Substitutions in a minibinder against dTDP-4-dehydrorhamnose 3,5-epimerase

The target is dTDP-4-dehydrorhamnose 3,5-epimerase from Actinomycetota.

Target sequence: MRIEATDLADVLLLIPEPFRDDRGLFTRTFDAAEFDAHLGEPGAAARFVQDSQSRSHRGVVRGMHGRCGRGEAKLVRCAHGAVHDVLVDIRPGSPTFGRQQAFLLDDNDFRHLYVPPGFLHGFQALSAVADVCYRIDRPHDPAEDLGVAYDDPELAIDWPQPVTLVSARDAGAGSWRELLAALHLTPRS

Starting binder sequence: SEEEYVEVLASVLSEYGLNDYSKYGLKVIVERMRHKFNIPKGAPLTPENEKKLREFATDFAKNVAAQ

All structures are generated by modelling, and all effects on binding are predicted from them, not measured.

The first mutant is Y21T, and its predicted binding is far weaker than that of the starting design. Binder Y21 sits in a loop and rests its ring against target P160 and Q161. With threonine there, the binder cannot be placed reliably on the target. A short, branched side chain probably cannot cover the proline as a flat aromatic ring does. The starting design remains the parent, the best design so far and the one from which the next mutant is made.

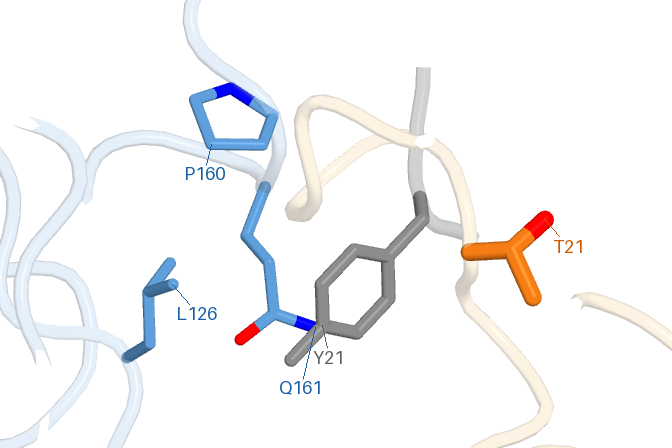
Y21T laid onto the parent's pose near target L126, P160 and Q161, with the old side chain gray, the new one orange and target residues blue. Each close-up shows one of several predicted models, with close polar atoms joined by dashes; only those that persist from model to model count as bonds in the text.

Following D20N+Y21F+V28S+F56Y, predicted binding is greatly reduced. In the parent, binder D20 lies against target P162, next to the Y21 contact. V28 on binder helix 2 sits on target strand residues H84, A102 and F103, while F56 on helix 3 grazes target L104. The mutant gives no trustworthy complex. Putting a polar serine on a largely nonpolar patch is a plausible cost, but its effect cannot be separated from the others.

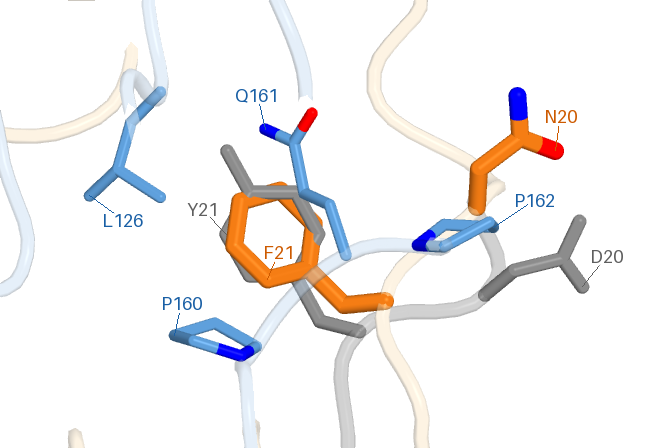
Y21F and D20N, with target L126, P160, Q161 and P162.

Swapping in E7N+Y21L+V28T+V64I is expected to leave a far weaker binder. Binder E7, on helix 1, has no persistent target contact, and V64 hydrogen-bonds to target R58 through its backbone. The other substitutions remove the ring at binder position 21 and add a hydroxyl at the nonpolar contact made by position 28. Either could hurt, though the mutant's placement is too uncertain to show how.

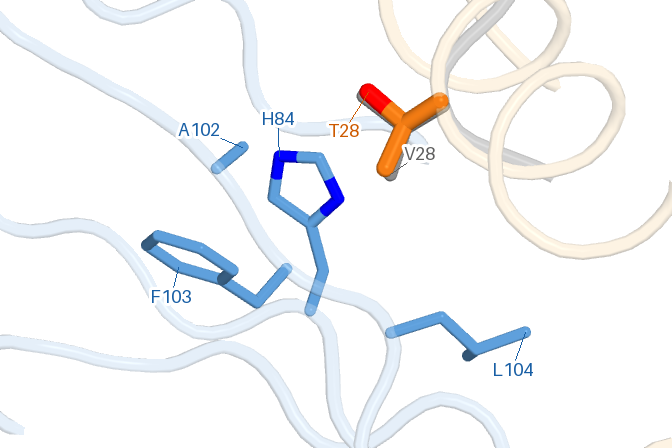
V28T, with target H84, A102, F103 and L104.

When A66P is introduced, the modelled complex is tighter. Binder A66, in the C-terminal loop, has no lasting contact, whereas proline rests against target R58. Binder S22 also gains a hydrogen bond to target D158 and binder V64 meets target S127, while binder Q67 loses its hydrogen bond to target H80. Proline restricts the backbone, so it may steady the tail as well as add contact surface. This mutant becomes the parent.

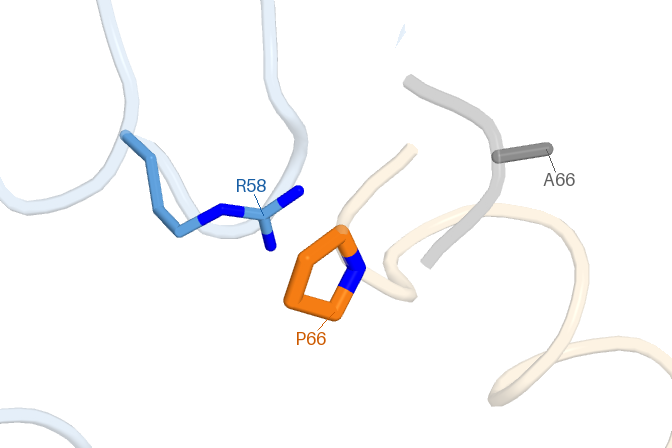
A66P beside target R58, with the old binder laid onto the new pose.

For the Y24F+H35F+K36E+A65Y mutant, computed binding is far weaker than the parent's. Binder F24 keeps the tyrosine's contacts with target H84, A102 and D158, and binder positions 36 and 65 remain peripheral. Binder F35 lies against target E4 and I15 but cannot make the histidine's hydrogen bonds to E4 and R111, which may account for part of the loss. The binder's loop also suffers: Y21 leaves target P160, and S22 loses its hydrogen bond to the backbone of target W159.

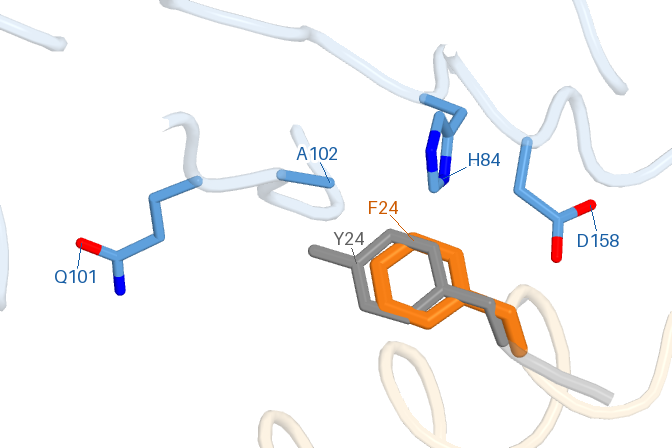
Y24F, with target H84, Q101, A102 and D158.

After V28A+I29F+R32W+V64A, predicted binding is reduced. In the parent, binder R32 forms salt bridges with target D106 and D109. Tryptophan cannot, and it lies instead against target A82, L104, L126 and S127 in a shifted pose. Binder A28 moves off the H84, A102 and F103 patch to target P160, F29 only brushes target Q161, and A64 touches target R58 instead of L126 and S127. The new contacts apparently do not repay those given up.

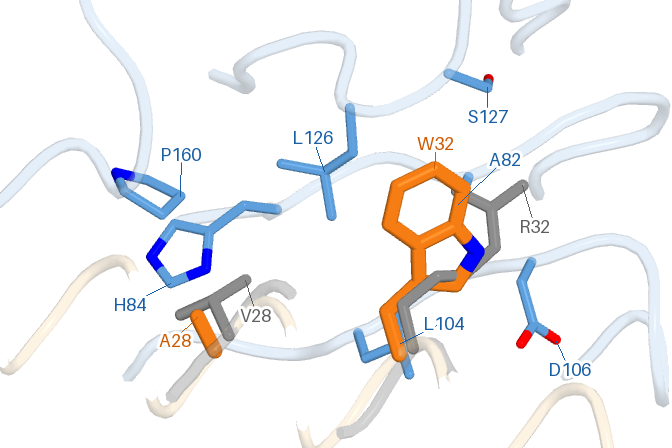
R32W and V28A near target A82, H84, L104, L126 and P160, with the old binder laid onto the new pose.

Swapping in N63R is predicted to make the binder stronger. On binder helix 3, N63 hydrogen-bonds to target D107. Arginine turns this into a salt bridge and also reaches target N108, lying against it and forming a hydrogen bond. A long, positive side chain seems to suit this acidic loop well enough to outweigh the nearby positive charge of target R20. The parent now carries N63R+A66P.

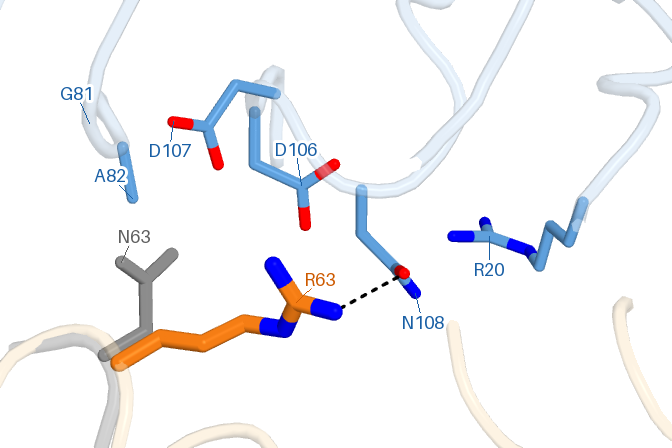
N63R, with target R20, D106, D107 and N108.

With K36F, the complex is predicted to be weaker. Lysine and phenylalanine both only skim target N108 from this position on binder helix 2. The neighboring binder H35 leans on target I15 instead of R111. The ring finds no substantial contact in this setting, but these small changes do not clearly explain the loss.

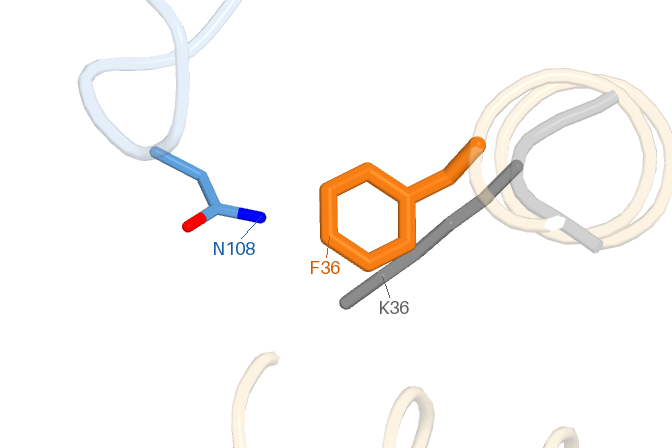
K36F beside target N108.

The next mutant is R63D, whose predicted binding is far weaker than the parent's. The contacts with target D107 and N108 disappear, and the aspartate pairs with target R58 as the binder shifts. Binder Y21 slides from target P160 to P162, and binder S22 loses its bond to the target W159 backbone. Together with N63R, this suggests that the acidic target loop favors a positive partner and repels a negative one.

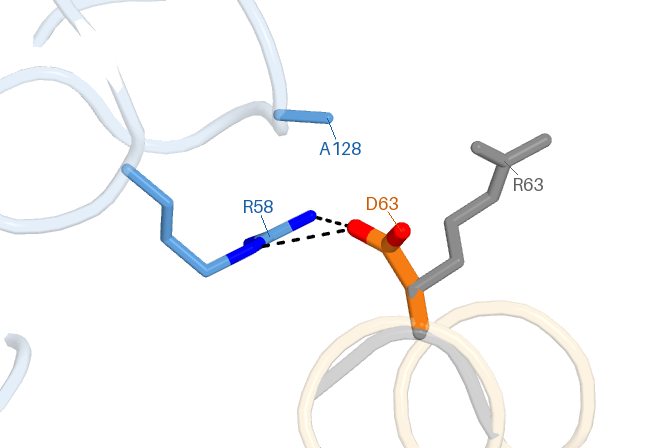
R63D near target R58 and A128, with the old binder laid onto the new pose.

Following S22T+Y24K+R32Y+A65K, computed binding is essentially unaltered. Binder T22 keeps the backbone pairing with target P160, but K24 gives up target H84 and A102, retaining only D158. Binder Y32 stays against target L104 and R111 and replaces a salt bridge with hydrogen bonds to target D106 and D109. The backbone of binder K65 bonds to target R58, and binder K36 and R63 gain salt bridges to target D109 and D106, respectively. Gains and losses may cancel, and the parent is retained.

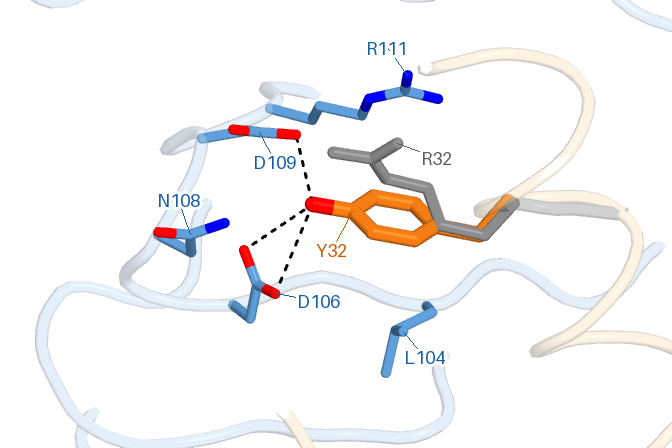
R32Y, with target L104, D106, D109 and R111.

Putting in H35R is expected to give a weaker binder. Binder H35 hydrogen-bonds to both E4 and R111 of the target and rests against R111. Arginine forms a salt bridge with E4 but loses R111. A site that presents both charges probably prefers a neutral polar side chain, which can engage one without repelling the other.

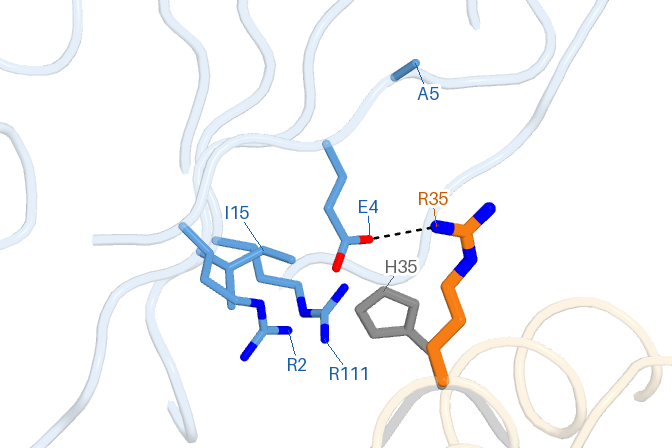
H35R, with target R2, E4, I15 and R111.

When Y21L is introduced, the modelled complex is weaker. Leucine still reaches target Q161 but no longer covers P160, and binder S22 loses its hydrogen bond to the target W159 backbone. Since threonine also fares badly here, the loop appears to depend on the reach and flat face of tyrosine, which a smaller hydrophobic group does not supply.

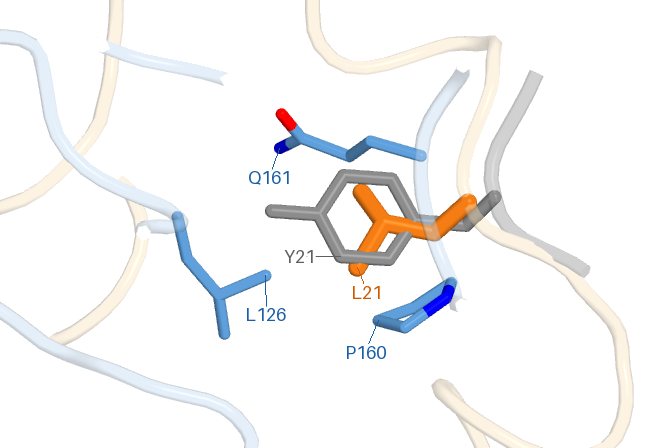
Y21L, with target L126, P160 and Q161.

For N19D+Y21T+S22R+Y24L, predicted binding falls far below that of the parent. Binder position 19 makes no stable contact before or after. Binder T21 hydrogen-bonds to target Q161 but leaves P160, R22 trades the bond to target W159 for a salt bridge with D158, and L24 loses target A102. The new polar contacts do not rescue a mutant missing both tyrosines. Y21T is a likely contributor, given its effect alone on the starting design.

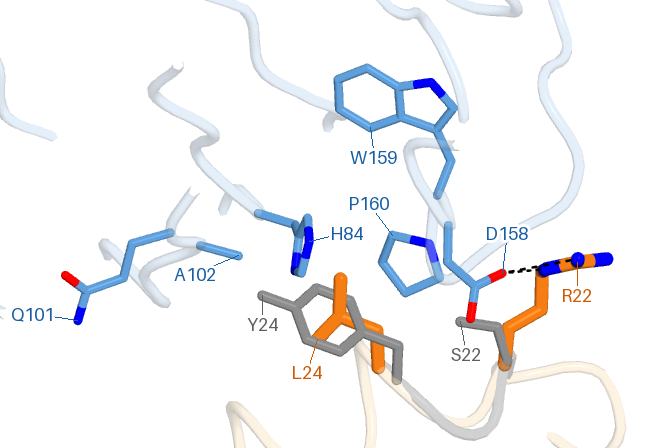
S22R and Y24L, with target H84, A102, D158, W159 and P160.

After F60Y, predicted binding is about the same. On binder helix 3, F60 lies against target L104 and L126, while tyrosine keeps only L104. Binder Y21 gains a hydrogen bond to target Q161, and binder R63 switches its salt bridge from target D107 to D106. The added hydroxyl seems tolerated without offering an advantage, so the parent keeps F60.

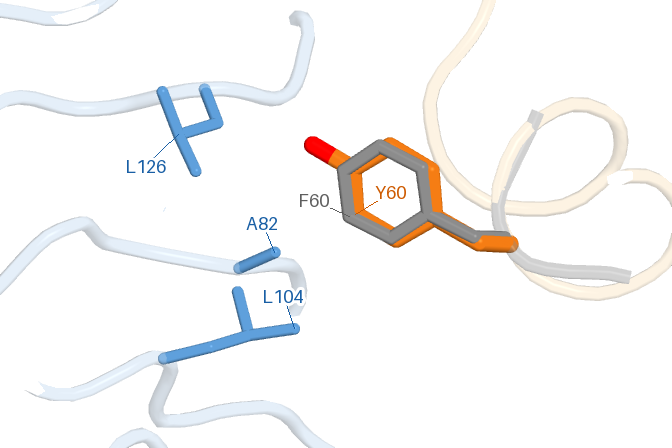
F60Y, with target A82, L104 and L126.

Swapping in G25A+R32S+H35Q+K36F is predicted to yield a stronger binder. All four substitutions lie on binder helix 2. A25 rests against target P160, which glycine hardly reaches, and alanine generally favors a helix. S32 gives up the salt bridge to target D109 but keeps L104, and a hydrogen bond from its backbone to target R111 replaces a close approach of like charges. Q35 preserves a hydrogen bond to target R111, touches I15 and bonds through its own backbone to target R2. F36 now lies against target N108 and D109.

Binder V28 and I29 also close onto target L104, although binder D20 loses target P162 and S22 loses its bond to target W159. K36F alone is unfavorable, so the smaller residue at position 32 may be making room for the ring, but this mutant isolates no single cause. All four substitutions are carried into the new parent.

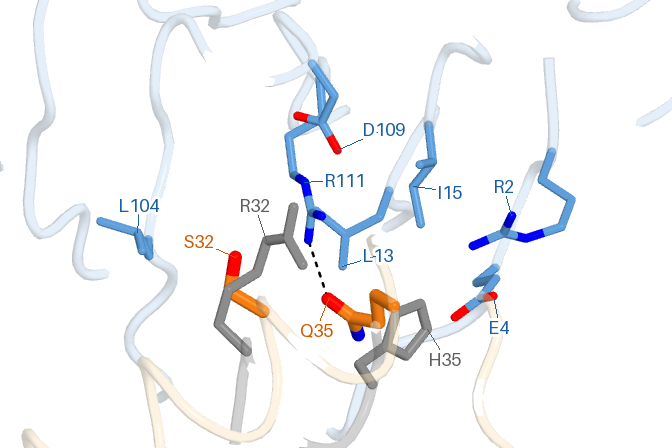
H35Q and R32S, with target R2, E4, I15, L104, D109 and R111.

With Y24W+V28R+Q35E+N38Q, the complex is predicted to be far weaker. In the parent, binder Y24 touches target A102 and hydrogen-bonds to its backbone, V28 sits among target H84, A102, F103 and L104, Q35 bonds to target R111, and N38 leans on target R2. No dependable arrangement emerges for the mutant. Forcing a long, charged arginine into the valine's site is a likely problem, though the other substitutions may share the cost.

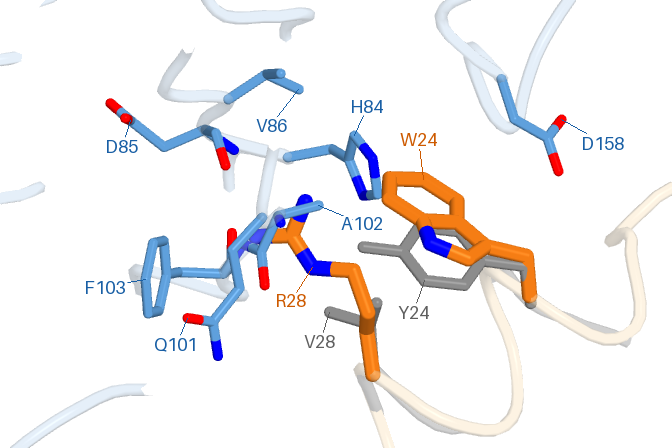
Y24W and V28R laid onto the parent's pose near target H84, A102, F103 and D158.

The S32R mutant restores the starting residue, and its computed binding is weaker than the parent's. Arginine forms salt bridges with target D106 and D109 but again sits close to the positive R111. Binder F36 loses target N108 and D109, and binder Q35 loses target I15. This isolates a benefit of serine in this background and supports the idea that a large residue at position 32 crowds its neighbors out of their contacts.

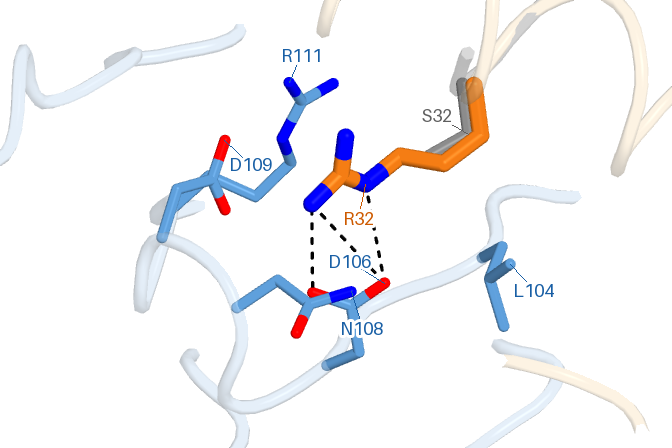
S32R, with target L104, D106, N108, D109 and R111.

Following Y24F, predicted binding is practically unchanged. Phenylalanine loses the hydrogen bond to the target A102 backbone but stays against A102 and also touches D158. Binder R63 gains contact with target G81 and A82, while binder V28 loses target L104. The hydroxyl appears dispensable, which hints that the loss in Y24F+H35F+K36E+A65Y comes mainly from the other substitutions. The parent keeps Y24.

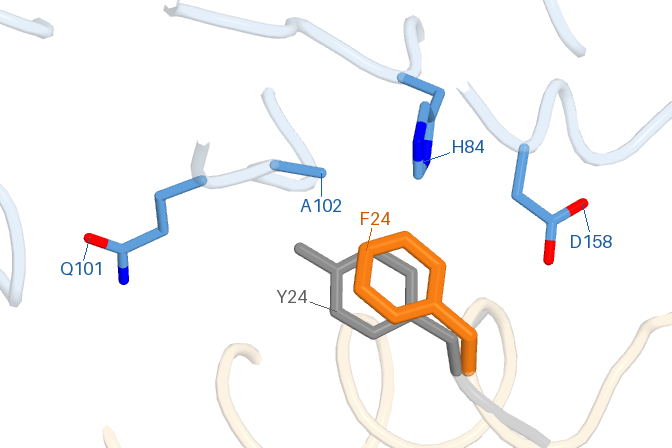
Y24F, with target H84, Q101, A102 and D158.

The best design overall carries G25A+R32S+H35Q+K36F+N63R+A66P. It is predicted to bind far more strongly than the starting design, and its interface is modelled with confidence.

Final binder sequence: SEEEYVEVLASVLSEYGLNDYSKYALKVIVESMRQFFNIPKGAPLTPENEKKLREFATDFAKRVAPQ

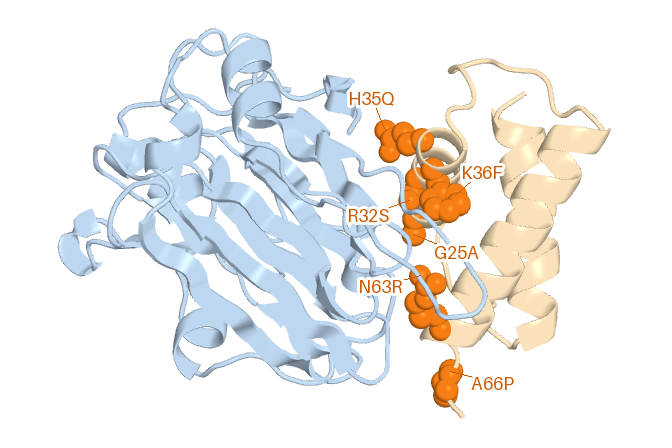
The whole final complex, with the target pale blue, the binder pale orange and the side chains that differ from the start as orange spheres.

The predictions favor a binder with a nonpolar center over target H84, A102, F103, L104 and L126, supplied here by binder V28, I29, F56, F60 and V64. Every mutant that replaces V28 fares worse, although none changes it alone. Beside this center, they favor tyrosine at binder position 21, against target P160 and Q161, and the best design adds a small alanine at 25. Tyrosine and phenylalanine serve about equally well at binder positions 24 and 60.

At the charged edges, the predictions favor arginine at binder position 63, facing target D107, and a neutral hydrogen-bonding residue such as histidine or glutamine at 35, facing target R111. Phenylalanine at binder position 36 reaches target N108 and D109 when position 32 is serine, and not when it is arginine. Proline at binder position 66 helps when introduced, although its contact with target R58 does not persist in the final model.

The predictions argue against threonine or leucine at binder position 21, aspartate at 63, arginine at 35, and arginine at 32 alongside F36. They also caution against judging a substitution by its new salt bridges: H35R, R63D and S32R each form such a pairing, yet each loses existing contacts and lowers predicted binding.